The target is acyl-coenzyme A thioesterase THEM4: MGFMDYEDDQMCFVCGKQNADGLHLHFEMIGDDRIRTEFTPPKRFQGWKDILHGGIIATILDEVMVNGAYLRNIHAVTTKLEMRLRRPAAIGARLIFYGQIIKQDTRTVTTKAWAEQEDGTIVAEATGLLMKV

The starting nanobody, numbered sequentially along its chain: EVQLQESGGGLVQAGGSLRLSCAASGSIAKYGLVGWYRQAPGKQREVVAVINSGGNTLYVDSVKGRFTISRDNAKNTVYLQMNSLKPEDTAVYYCNVKRLDDGIYQEWGKGTLVTVSS

Folding the sequences together gives this model.
Amino acid sequence: MGFMDYEDDQMCFVCGKQNADGLHLHFEMIGDDRIRTEFTPPKRFQGWKDILHGGIIATILDEVMVNGAYLRNIHAVTTKLEMRLRRPAAIGARLIFYGQIIKQDTRTVTTKAWAEQEDGTIVAEATGLLMKV
Amino acid sequence: EVQLQESGGGLVQAGGSLRLSCAASGSIAKYGLVGWYRQAPGKQREVVAVINSGGNTLYVDSVKGRFTISRDNAKNTVYLQMNSLKPEDTAVYYCNVKRLDDGIYQEWGKGTLVTVSS
């Protein structure tokens, strides 16, 4: 019996199939080094009028980084997330999120992620440090 | 920074084929994600296809089975083979390359017009 157990019960806010209030995002791998998902923000996720809340962007960026590792059978938790919001993201406008594993060590995974508008304009980017469990 | 130049656009009848090329002024090997985008008249630019450095591809649903993206790092060129073209494919097509350094960097081509007549 370990002193900390990390279990997937399918209730993840971003991708969990059993979370009725979740985003239910679908993730696709592009080969073995990239992950992609799409999200069209509904009005209820706004911060300022008709602008997607930056915290929702951060949540999805974190998930693409963690899920990218998980899909490669790397079980890890985020210990550092650094995000840069470049531009506001509009409610109702489709966003595309990408994640990339940069490197792995014995204990850690370094990842990057970013979000694009449909036209390819980058609205946010992040770097994550994940600890293997 | 590389400069990108698209070619191969033109007028084609529905059902026809075109092959687009995107020539880079320098090495594209360091660009881990490369893609084609398009902008139809009066519409927002949208992604069409992407290819990573390992050759794995992803397409939007509207072009799956009809379009094929490829890259040739030795020739510093990206291609888009477009088959079974439809009037809805009419757009200016842009080449895009992305690399990851201390941030996310990208470069765009100038675009090439594809017109599909009914």

Every structure and effect on binding here is a computed prediction, plausible but never measured.

The first candidate, D101Y+G103L, changes the binder's CDR3 loop. D101 makes a backbone hydrogen bond to target K112, while G103 only grazes target K112 and E125. Predicted affinity decreases sharply. The binder can no longer be placed reliably on the target. Two bulkier residues may distort the loop, but their effects cannot be separated.

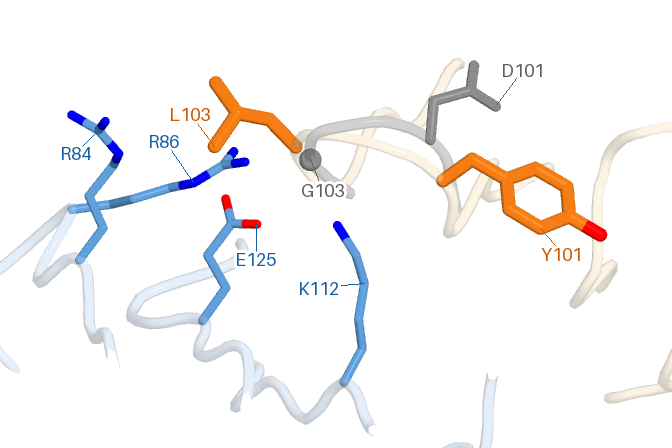
D101Y+G103L near target R84, R86, K112 and E125, with old side chains gray, new ones orange and target residues blue. Dashes in these pictures mark polar contacts in a single prediction; the text follows the consensus of the predictions, so the two can differ.

Next comes N56G in CDR2, where the asparagine rests against target I30 and G31. The swap is predicted to stabilize the complex and is carried forward. Glycine hardly reaches either residue, so added contact cannot explain the gain. Perhaps it relieves crowding or allows a backbone turn that other residues make less easily.

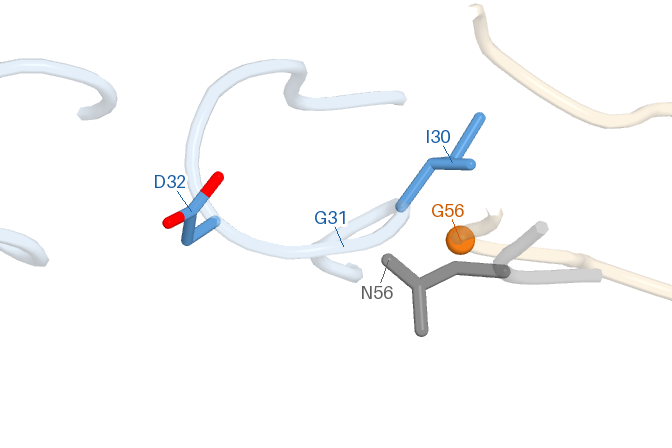
N56G beside target I30, G31 and D32.

I104V shortens a CDR3 side chain that lies against target W114, I122 and E125, with its backbone hydrogen-bonded to target R86 and E125. The candidate is about level with the best design so far by the score, and isoleucine stays. Valine keeps all these contacts, suggesting that the extra carbon contributes little.

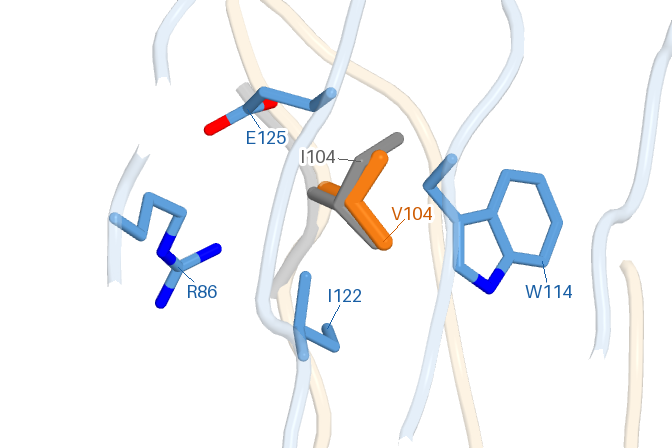
I104V among target R86, W114, I122 and E125.

L100F puts an aromatic ring in CDR3, where leucine touches target Q100, K112 and W114. Predicted affinity increases, and the swap joins N56G. Phenylalanine packs against target K112, W114 and E125 and adds a backbone hydrogen bond to K112. Its broad, flat ring probably covers the tryptophan and the neighboring side-chain carbons better than leucine does.

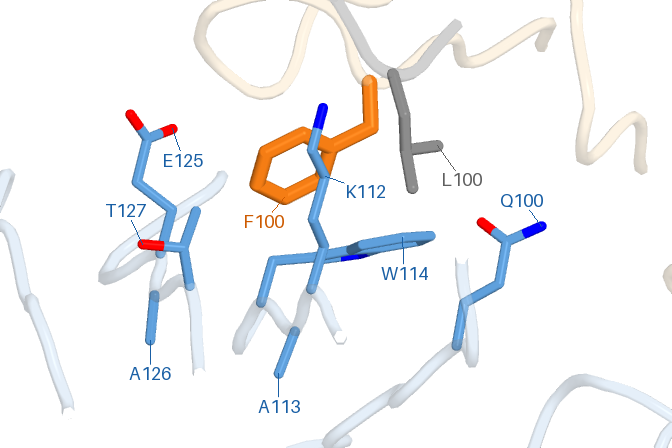
L100F with target Q100, K112, W114, E125 and T127.

L33F makes the same exchange in CDR1, where leucine nestles against target R34, Y98 and W114. This is predicted to diminish binding, so leucine remains. The ring reaches the same residues, but binder N52 loses its packing against target I30. The extra bulk may nudge CDR2 out of place.

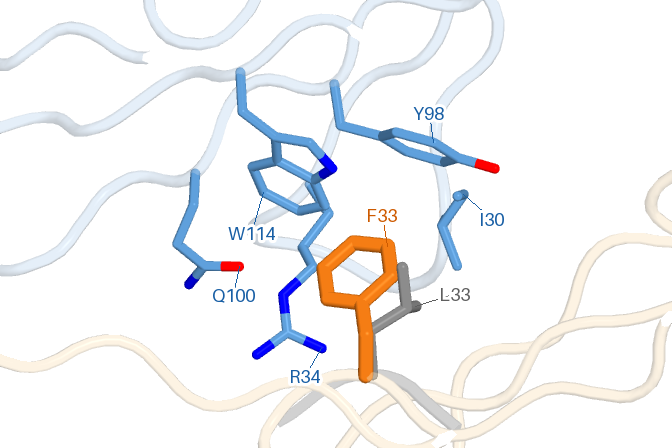
L33F near target I30, R34, Y98 and W114.

L33V offers a smaller side chain to the leucine's partners, target R34, Y98 and W114. The candidate is far inferior by the score and is dropped. Valine reaches only R34, while binder N52 and L58 lose their packing against target I30 and E28, respectively. Taken with L33F, this suggests a site selective for size and shape, with valine too short to reach the aromatic rings.

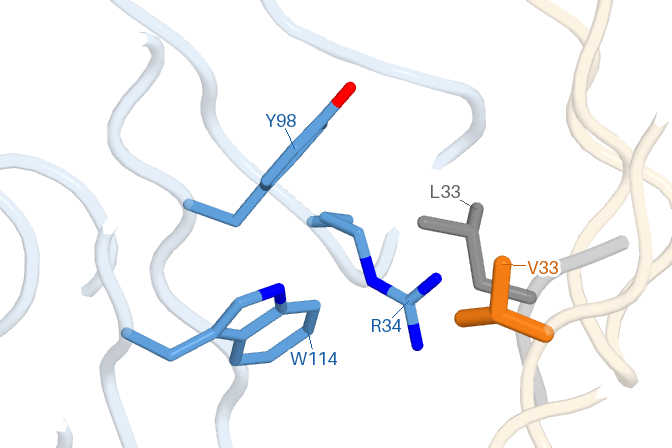
L33V facing target R34, Y98 and W114.

Y105K replaces a CDR3 tyrosine that has no lasting contact with the target. Predicted affinity is essentially unchanged, and the best design so far stands. Lysine finds no steady partner either, which probably explains why such different chemistry is tolerated.

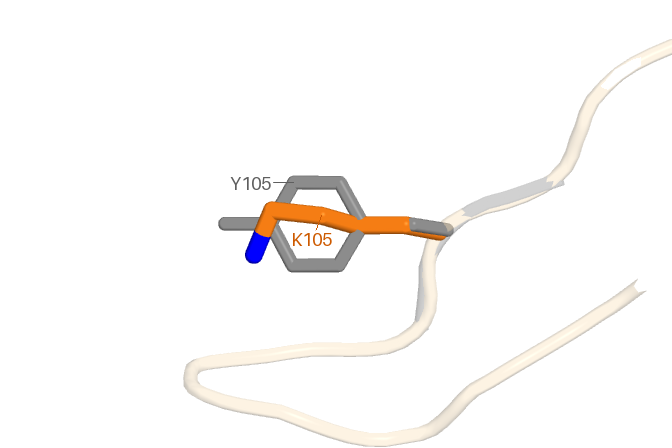
Y105K, with no target residue near enough to draw.

G56K places a long, positive side chain where the binder's glycine just brushes target I30 and G31. It is predicted to destabilize the complex severely, and glycine stays. No dependable binding arrangement emerges, so there are no contacts to interpret. Lysine may undo whatever room or backbone freedom glycine provides.

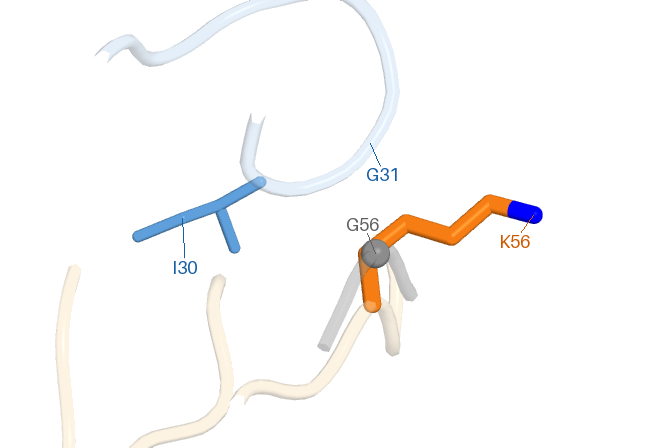
G56K next to target I30 and G31.

L58W+Y105K pairs a CDR2 swap with the CDR3 swap seen earlier. L58 lies against target E28, I30 and R36, while Y105 has no steady partner. The pair is predicted to boost binding, and both swaps enter the best design so far. Tryptophan still covers I30 and R36 and donates a hydrogen bond to E28, while K105 stays clear of the target. Because Y105K alone makes little difference, the gain probably comes from tryptophan's combination of a broad ring and a polar NH.

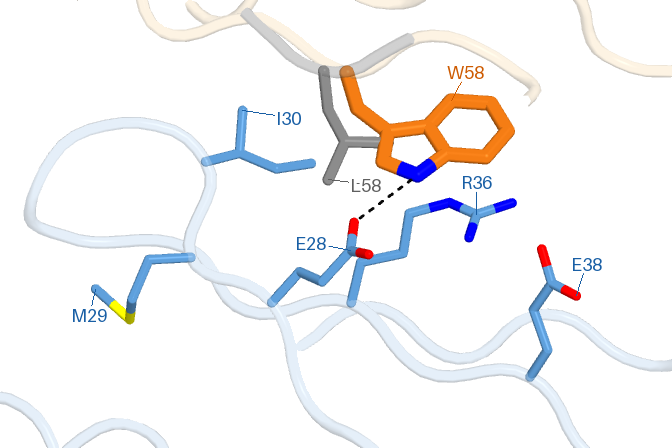
L58W against target E28, I30, R36 and E38.

N52W+G56N alters CDR2 in two places. N52 packs against target I30 and hydrogen-bonds to its backbone, and G56 skims target I30 and G31. Predicted affinity decreases steeply, and neither swap is kept. W52 touches target I30, R34 and Y98 without the old hydrogen bond, and N56 bonds to R34. Meanwhile, binder G32 loses its bond to R34, and binder L33 leaves R34 and Y98. The new residues seem to compete with CDR1 for the same patch, though their individual shares are unclear.

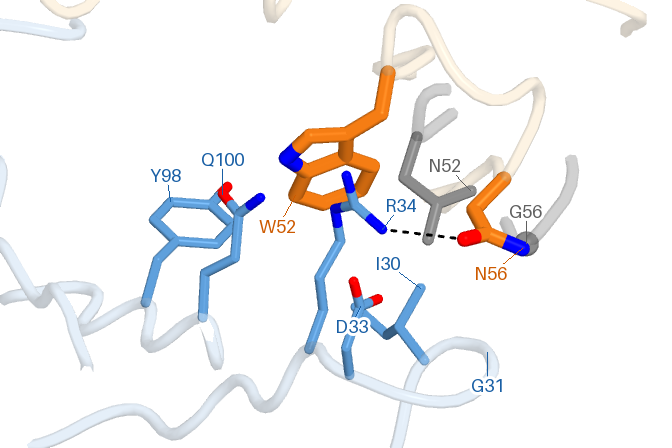
N52W+G56N with target I30, G31, R34 and Y98.

G56K+D101T replaces the glycine that grazes target I30 and G31 and the aspartate whose backbone bonds to target K112. By the score, the result is greatly inferior to the best design so far and is set aside. The binder has no reliable placement. G56K alone behaves similarly and could account for this, so little can be inferred about threonine.

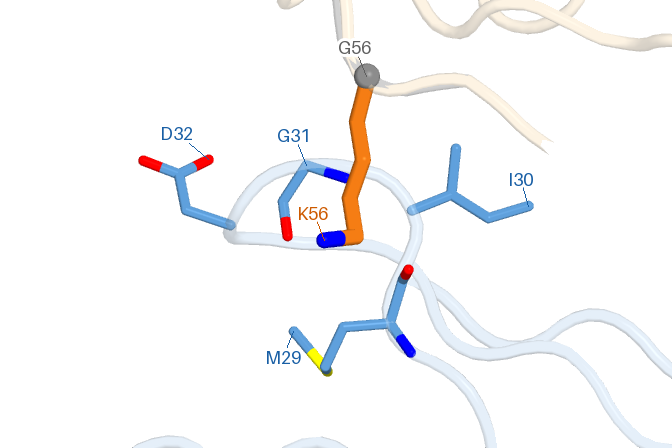
G56K near target I30, G31 and D32, with the variant superimposed on the earlier design's pose.

G56R brings arginine to the spot where glycine lightly meets target I30 and G31. The swap is predicted to diminish binding greatly and is discarded. Arginine packs against both residues, and binder V47 gains a backbone hydrogen bond with target E118, so the contacts do not explain the loss. A loop shape that prefers glycine would fit the results for asparagine, lysine and arginine alike.

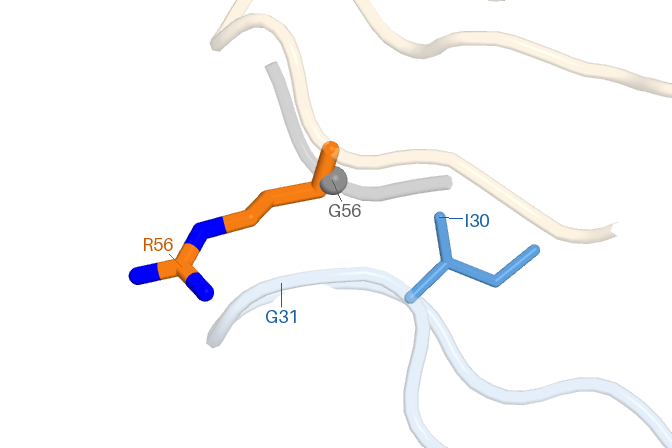
G56R alongside target I30 and G31.

F100N trades the CDR3 ring for a small amide. In the best design so far, F100 covers target K112, W114, E125 and T127 and makes a backbone hydrogen bond to K112. There is a large decrease in predicted affinity, so phenylalanine stays. Asparagine makes only a backbone bond to target Q100. Binder G32 and I104 lose their bonds to target R34 and R86, respectively, and binder L33 leaves target W114. The ring may therefore help seat both CDR1 and CDR3.

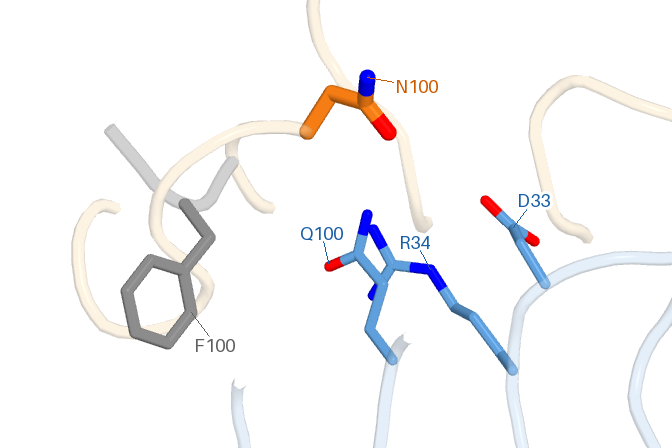
F100N with target D33, R34 and Q100, the old binder superimposed on the new pose.

F100K substitutes a flexible, charged chain for the ring on target K112, W114, E125 and T127. It is predicted to destabilize the complex strongly and is not kept. Lysine also makes just a backbone bond to target Q100. Binder D102 gains a salt bridge to target K112 but nears the like-charged target E125, and binder L33 and K98 both come off target W114. A new ion pair apparently cannot replace the lost packing.

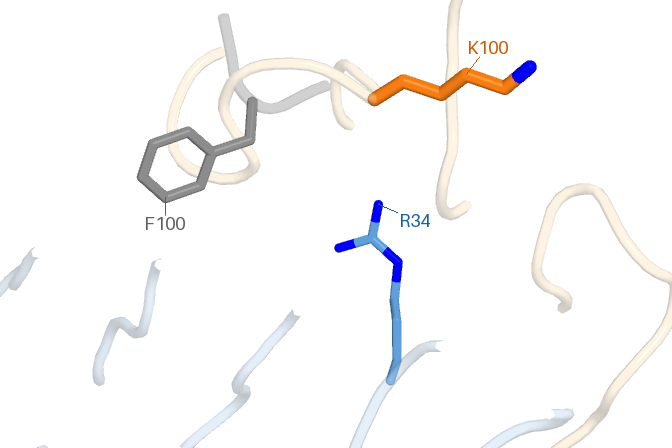
F100K with target R34, the old binder superimposed on the new pose.

F100T sets a short, branched residue where the ring meets that same patch around target W114. Predicted affinity decreases, though less than with asparagine or lysine, and phenylalanine is retained. Threonine keeps the W114 contact and the backbone bond to target K112, and adds a hydrogen bond to target Q100. However, it no longer packs against target K112, E125 or T127, and binder D101 loses its bond to K112. Its methyl group may preserve part of the nonpolar contact.

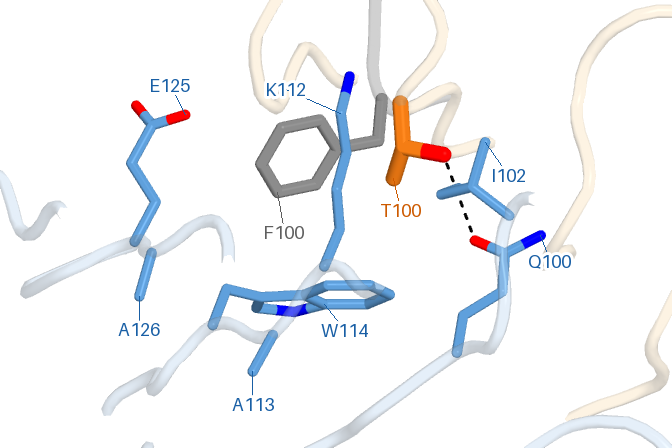
F100T among target Q100, K112, W114 and E125.

The best design overall is N56G+L58W+L100F+Y105K, which is far superior to the start by the score and has a confidently predicted interface.

Its sequence: EVQLQESGGGLVQAGGSLRLSCAASGSIAKYGLVGWYRQAPGKQREVVAVINSGGGTWYVDSVKGRFTISRDNAKNTVYLQMNSLKPEDTAVYYCNVKRFDDGIKQEWGKGTLVTVSS

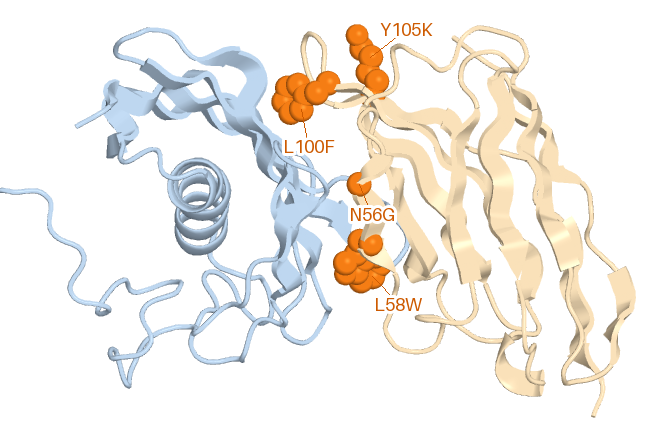
The whole final complex, with the target pale blue, the binder pale orange and the side chains changed from the start as orange spheres.

For this target, the predictions favor well-fitted nonpolar side chains around target W114. Binder position 100 does best with phenylalanine, position 33 prefers leucine to a larger or smaller residue, and position 104 accepts isoleucine or valine. Around target I30, they favor glycine at binder position 56 and tryptophan at 58, where it can both pack and bond to target E28. Binder position 105 tolerates tyrosine or lysine.

Polar contacts surround this core in the model. Binder G32 bonds to target R34, binder N52 to the backbone of target I30, and the CDR3 backbone to target R86, K112 and E125. Binder K98 and Y37 engage target E116, and binder R45 holds target D119, although these positions are untested.

The predictions argue against long, positive side chains at binder position 56, small polar or positive ones at 100, and added CDR2 bulk that may displace CDR1 from target R34 and Y98. They favor new contacts that leave the neighboring loops seated.